The target is the KilA-N domain-containing protein of Trichomonas vaginalis.

Target sequence: MLDEIHRQEREEMENKLEAKDKSIQKRIPRSVPKGKEKNYKYMIYTEELENEEDRDMVMLHLVRRNNKSFYDLAKIYKSDRNWFYRENLPISMTPNEDVKQIVQDTLPQTHYDIKGCTILTFKEDLPLLKEKITEYFDNFKQAE

Starting binder sequence: MTFEEFAAELRSGSSPLIPLRLDAKYRRFKRALGPSDPRAVRQLARDLRRYLAARYGGVPEDIQ

All structures and shifts in binding described here are computed, and none has been confirmed by measurement.

## Mutant 1

The binder's Arg27, in helix 2, hydrogen-bonds to target His111, lies against Phe122 and forms a salt bridge with Glu124. Where does changing Arg27 to Ser leave binding relative to the template, the best design so far?

Far behind, by prediction, so the starting design remains the template. No reliable bound structure emerges, probably because serine lacks both arginine's reach and its charge.

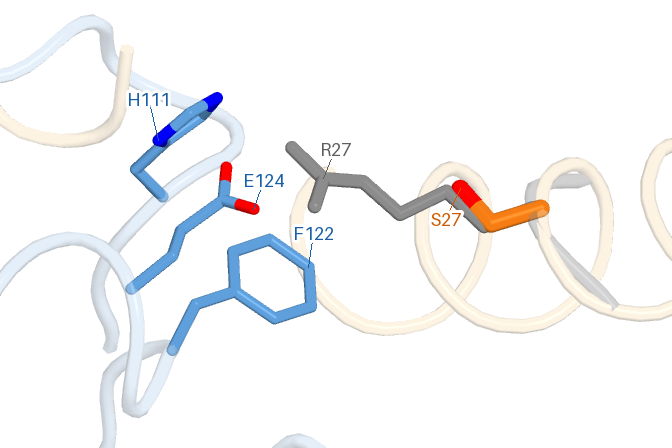
Arg27 to Ser is overlaid on the template's pose near His111, Phe122 and Glu124, with the old side chain gray, the new one orange and target residues blue. These views use one predicted model apiece and draw its polar contacts as dashes; the description keeps to bonds found in a majority of the models.

## Mutant 2

Binder Asp23, in helix 2, hydrogen-bonds to target Thr110 and touches Phe122. Does changing Asp23 to Tyr, together with Arg27 to His, enhance binding?

No, predicted binding falls, and the pair is dropped. The mutant's placement is uncertain. Histidine, shorter and mostly neutral, may lose the salt bridge to target Glu124, but the two changes cannot be judged separately.

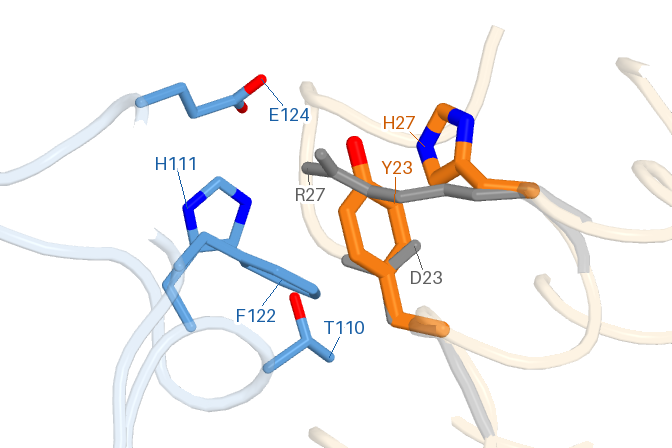
Asp23 to Tyr and Arg27 to His are overlaid on the template's pose near Thr110, His111, Phe122 and Glu124.

## Mutant 3

Binder Arg28, in helix 2, rests on target Glu53 and hydrogen-bonds to its backbone. Does changing Arg28 to Met affect binding?

It seems to: modelled binding weakens sharply, and arginine stays. No dependable pose is found. Methionine is long but cannot donate that hydrogen bond or complement this acidic loop, which may explain the loss.

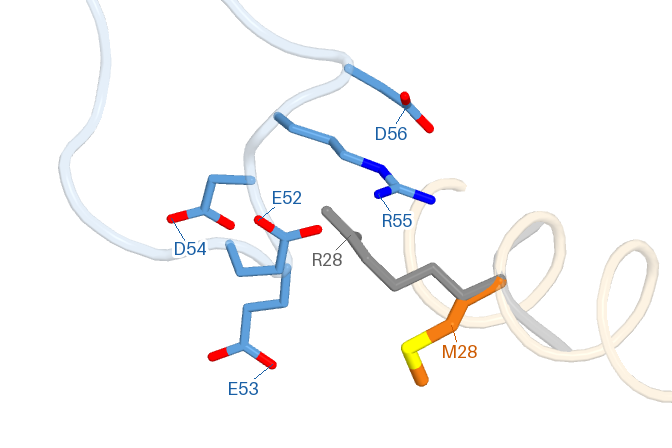
Arg28 to Met is overlaid on the template's pose beside target residues Glu52 through Asp56.

## Mutant 4

Binder Tyr56, in helix 3, only grazes target Gln109. What follows from changing Tyr56 to Asn?

Decline, and a steep one in the prediction, so the change is discarded. The complex cannot be modelled with confidence. Such a faint contact does not explain this; perhaps the ring supports the binder's own fold.

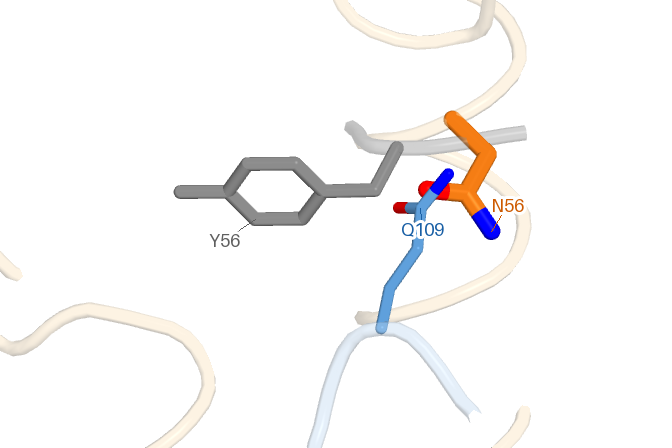
Tyr56 to Asn is overlaid on the template's pose near Gln109.

## Mutant 5

Binder Leu52, in helix 3, and Pro60, in a loop, both touch target Thr110, and the proline also meets Pro108. What consequence do Leu52 to Lys and Pro60 to Ile have together?

Predicted binding becomes much weaker, and neither is kept. The binder finds no clear position. A charge at a packing site or a loosened loop could be responsible.

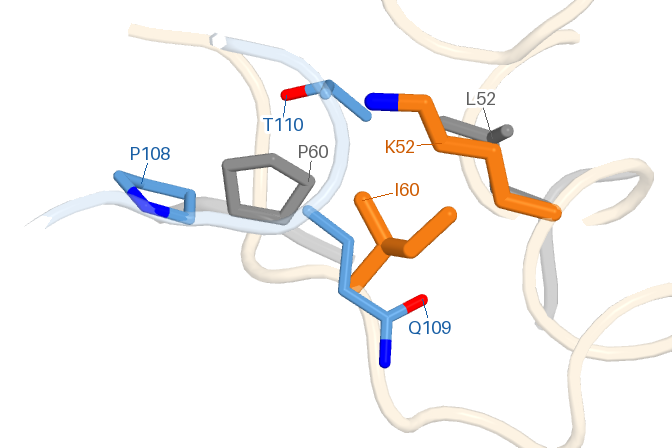
Leu52 to Lys and Pro60 to Ile are overlaid on the template's pose near Pro108, Gln109 and Thr110.

## Mutant 6

Binder Leu20, in helix 2, nestles among target Met57, Thr110, His111, Tyr112, Leu120 and Phe122. Does changing Leu20 to Ala reduce affinity?

Yes, expected affinity drops greatly, and the template stands. With no trustworthy pose to inspect, the likely reason is that a lone methyl group leaves this largely hydrophobic pocket unfilled.

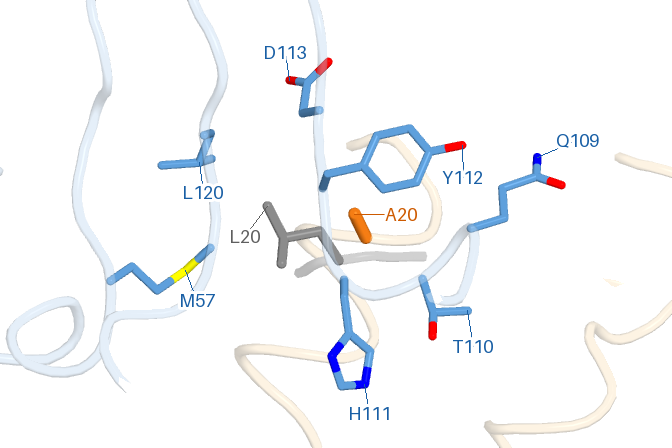
Leu20 to Ala is shown with Met57, Thr110, His111, Tyr112 and Leu120.

## Mutant 7

Binder Ala24, in helix 2, sits against target Met57 and Phe122. Where does changing Ala24 to Gly place the mutant?

Behind the template in predicted binding, so alanine stays. The bound arrangement is unresolved. Glycine removes a nonpolar contact and tends to destabilize helices, and either effect could matter.

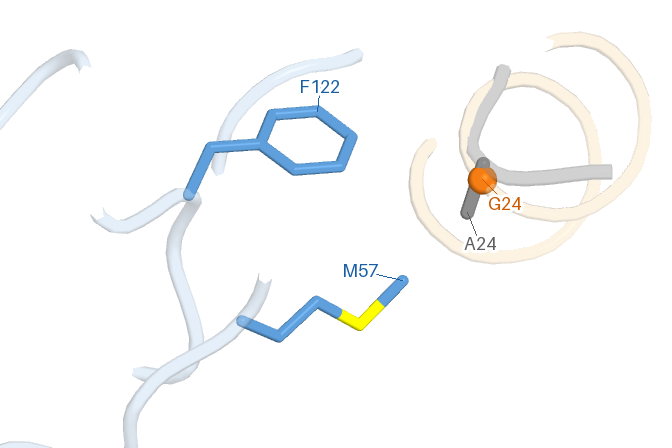
Ala24 to Gly is shown with Met57 and Phe122.

## Mutant 8

Binder Arg21, in helix 2, forms a salt bridge with target Asp54, as Arg27 does with Glu124. Does combining Arg21 to Gln with Arg27 to Glu enhance binding?

No, computed binding is greatly reduced, and both are set aside. No convincing complex appears. Plausibly the acidic surface loses its positive partners and repels the new glutamate, though each change's share is unknown.

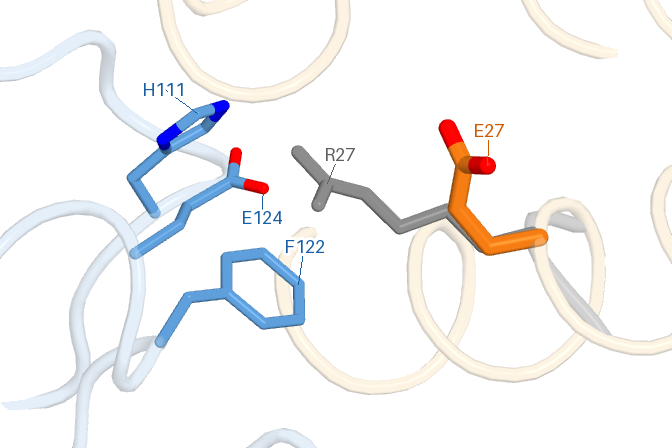
Arg27 to Glu is overlaid on the template's pose near His111, Phe122 and Glu124.

## Mutant 9

In a binder loop, Pro60 touches target Pro108 and Thr110, while Asp62 hydrogen-bonds to His111. Do Pro60 to Val and Asp62 to Glu together affect binding?

They seem to: predicted binding weakens, and the template is retained. The new contacts are uncertain. Valine may relax the loop, or the longer acid may misplace the hydrogen bond.

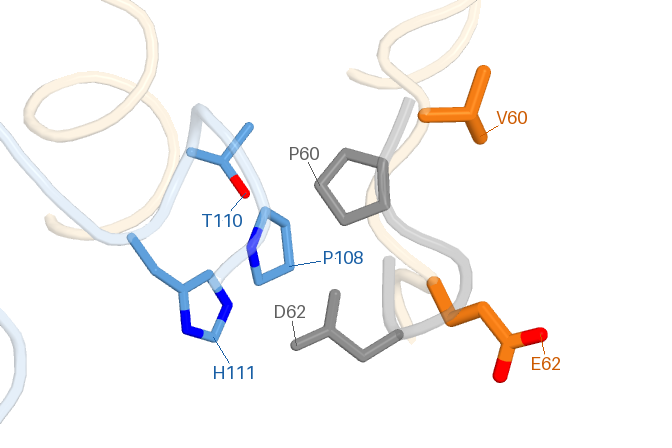
Pro60 to Val and Asp62 to Glu are shown with Pro108, Thr110 and His111.

## Mutant 10

Binder Arg21 pairs with target Asp54. Which word describes the effect of Arg21 to Gln alone?

Decline, predicted to be large, so arginine remains. The model settles on no firm pose. This change suffices to do harm without any at position 27, suggesting that a neutral amide cannot replace the salt bridge.

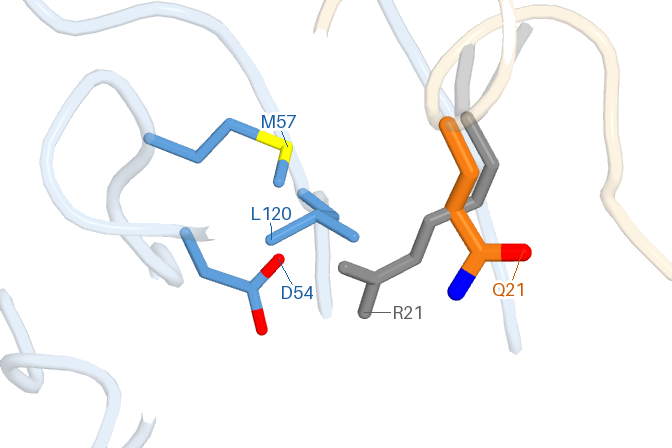
Arg21 to Gln is shown with Asp54, Met57 and Leu120.

## Mutant 11

Binder Leu52 leans on target Thr110 from helix 3. What does changing Leu52 to His do to binding?

It becomes much weaker in the model, and the change is rejected. The docking is unreliable. As may be true of lysine, a polar side chain probably disturbs packing here, against the target or within the binder.

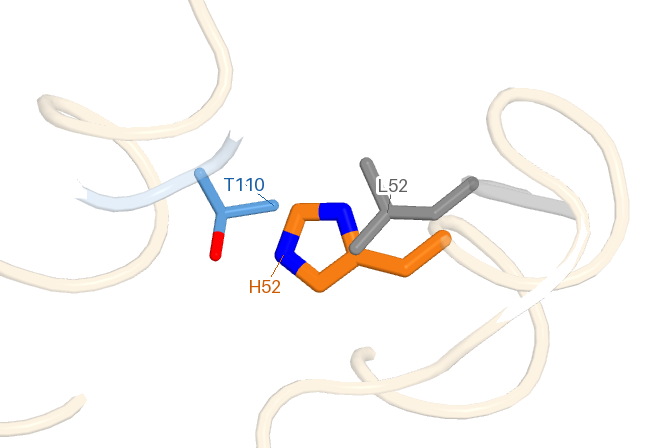
Leu52 to His is shown with Thr110.

## Mutant 12

The binder's loop residues Ile18 and Asp62 contact target Asp113 and His111, respectively. Does Ile18 to Glu with Asp62 to Gly reduce affinity?

Yes, predicted affinity falls steeply, and neither carries forward. No credible pose results. Glutamate could repel target Asp113, while glycine has no side chain to bond with His111; either might be the cause.

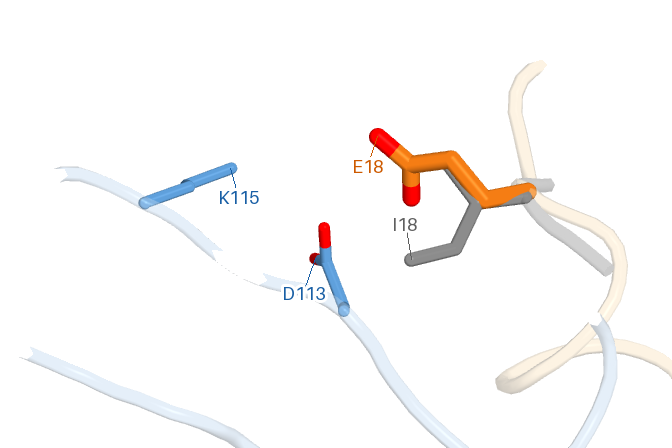
Ile18 to Glu is shown with Asp113 and Lys115.

## Mutant 13

Binder Leu20 fills the pocket by target Met57 and Leu120, and Arg27 pairs with Glu124. Where does a mutant with Leu20 to Lys and Arg27 to Asp stand?

Far behind the template in computed binding, so it is dropped. Its pose is undetermined. Burying a charge and setting acid against acid both look costly, but their effects are not separated.

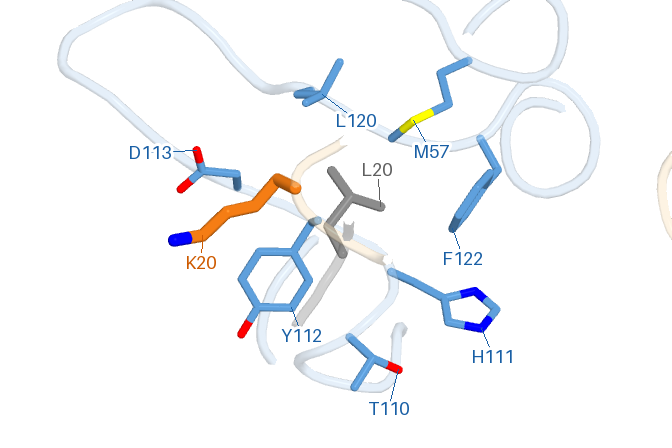
Leu20 to Lys is shown with Met57, Thr110, His111, Tyr112, Asp113, Leu120 and Phe122.

## Mutant 14

Binder Pro19, at the start of helix 2, touches target Thr110, and Asp62 bonds to His111. Does Pro19 to Ile with Asp62 to Gly enhance binding?

No, it is predicted to reduce binding greatly, and the template holds. Modelling gives no secure placement. Both mutants carrying Gly62 fare badly, hinting that the aspartate matters, but each includes another change.

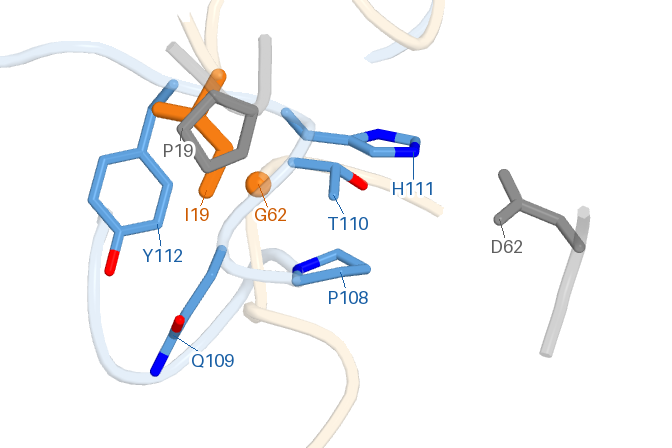
Pro19 to Ile and Asp62 to Gly are overlaid on the template's pose beside target residues Pro108 through Tyr112.

## Mutant 15

Binder Arg21 offers its positive charge to target Asp54. Does changing Arg21 to Phe affect binding?

It seems to: expected binding weakens greatly, and arginine is kept. The interface cannot be confidently drawn. Neither a polar amide nor an aromatic ring substitutes here, which points to a need for the charge.

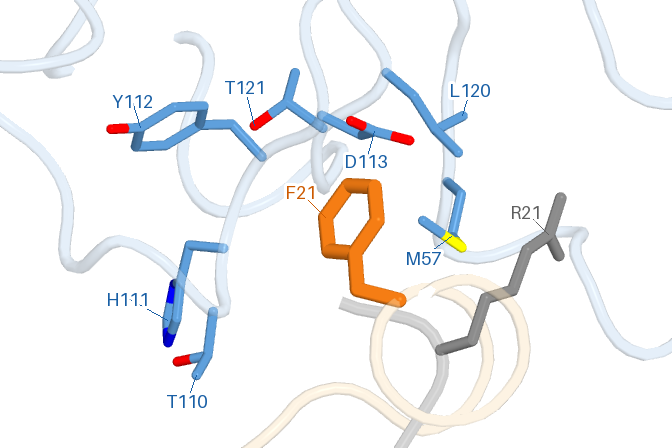
Arg21 to Phe is shown with Met57, Thr110, His111, Tyr112, Asp113, Leu120 and Thr121.

## Mutant 16

Binder Asp23 hydrogen-bonds to target Thr110 and lies against Phe122. What follows from changing Asp23 to Phe?

Improvement, predicted to be large, and this mutant becomes the template. The ring gives up the hydrogen bond but presses against target Thr110, His111 and Phe122, probably covering this patch better than a small acid can. The earlier tyrosine may have been undermined by its own hydroxyl or by the accompanying Arg27 to His.

Other contacts shift too. Binder Arg27 gains a salt bridge to target Asp56, and binder Asp62 touches Pro108 and hydrogen-bonds to Thr110. Binder Pro19 and Leu20 lose touch with Thr110, and Ala24 with Met57.

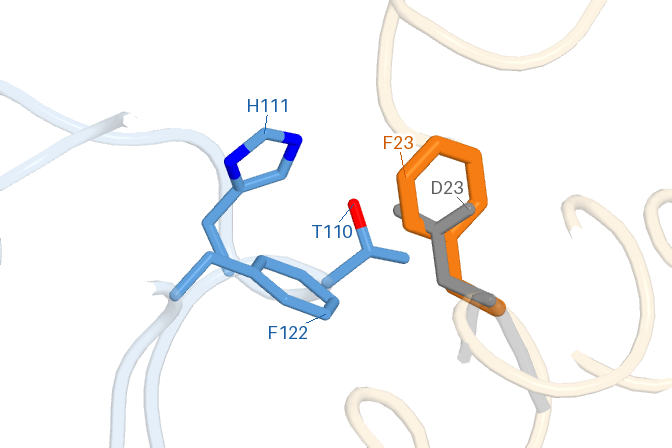
Asp23 to Phe is shown with Thr110, His111 and Phe122.

## Mutant 17

Binder Leu20 now contacts target Met57, His111, Tyr112, Leu120 and Phe122. What consequence does Leu20 to Ile have?

Predicted binding becomes stronger, and isoleucine joins Phe23 in the template. It keeps those contacts and also reaches target Thr110 and Thr121. Unlike alanine or lysine, it preserves hydrophobic bulk, and branching nearer the backbone seems to fit the pocket better.

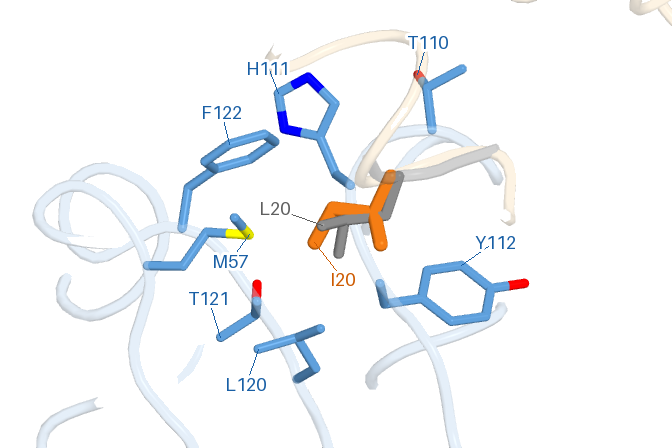
Leu20 to Ile is shown with Met57, Thr110, His111, Tyr112, Leu120, Thr121 and Phe122.

## Mutant 18

In the binder's loops, Ile18 rests on target Asp113, while Gly58 makes no steady contact. Does Ile18 to Val with Gly58 to Ile reduce affinity?

No, modelled affinity increases, and both enter the template. Val18 still meets target Asp113, and Ile58 now lies against Gln109, although binder Asp62 leaves Pro108. The added packing may explain the gain, but this mutant alone cannot show that.

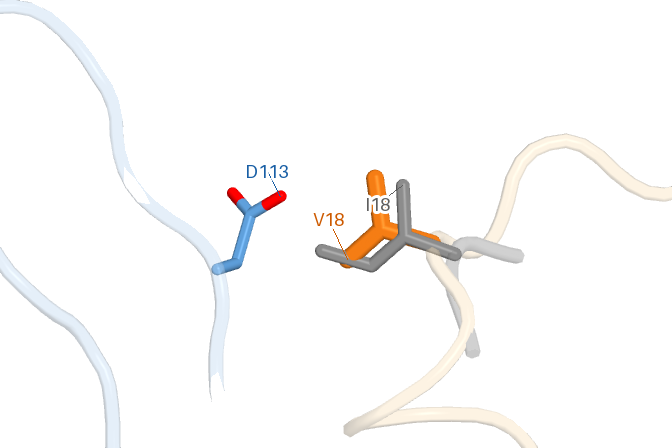
Ile18 to Val is shown with Asp113.

## Mutant 19

Binder Val18 touches target Asp113. Where does changing Val18 to Ile, the original residue, leave the mutant?

About level with the template in predicted binding, so valine stays. Isoleucine makes the same contact. Since the two seem interchangeable, the previous gain most likely comes from Gly58 to Ile.

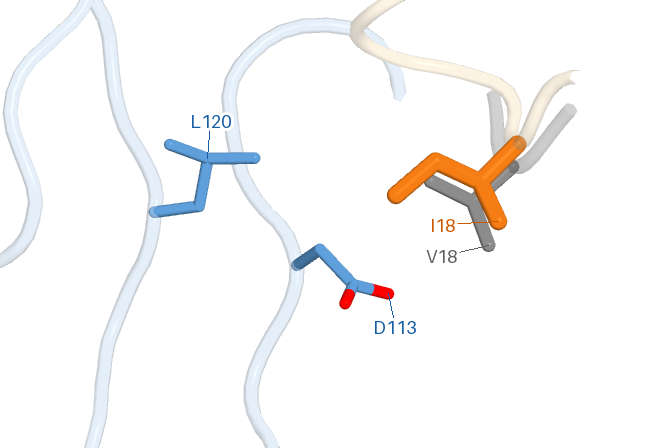
Val18 to Ile is shown with Asp113 and Leu120.

## What the target wants

The best design is mutant 18, which carries Ile18 to Val, Leu20 to Ile, Asp23 to Phe and Gly58 to Ile. It has a confidently modelled interface and is predicted to bind far better than the starting design.

Final binder sequence: MTFEEFAAELRSGSSPLVPIRLFAKYRRFKRALGPSDPRAVRQLARDLRRYLAARYGIVPEDIQ

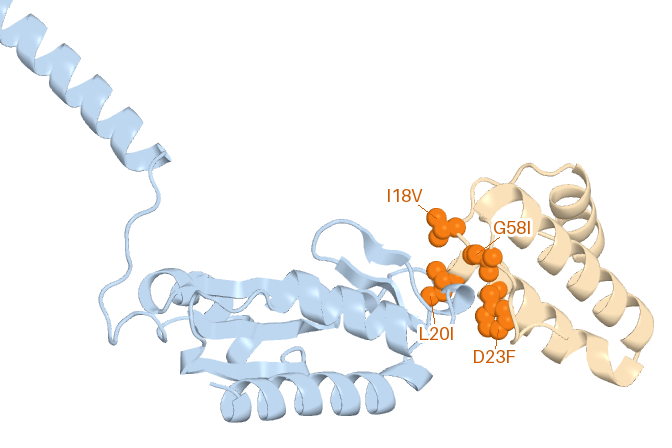
The final complex shows the target in pale blue and the binder in pale orange, with side chains that differ from the start as orange spheres.

The predictions favor a hydrophobic center on binder helix 2: isoleucine at 20 in the pocket lined by target Met57, Tyr112 and Leu120, phenylalanine at 23 against Thr110, His111 and Phe122, and alanine at 24 beside Phe122. Around it they favor arginines facing acidic residues, with binder Arg21 at target Asp54, Arg27 at Asp56 and Glu124, and Arg28 at the backbone of Glu53.

In the binder's loops, valine or isoleucine suits position 18, and isoleucine at 58 adds packing against target Gln109. Binder Asp62, bonded to target Thr110 and His111, seems worth keeping, as do Pro19 and Pro60, though these are changed only alongside other residues.

The predictions argue against removing the charge of these arginines, shrinking binder positions 20 or 24, or placing polar residues at 52 or asparagine at 56. Less certainly, they also disfavor a charge at 20 or an acid at 18.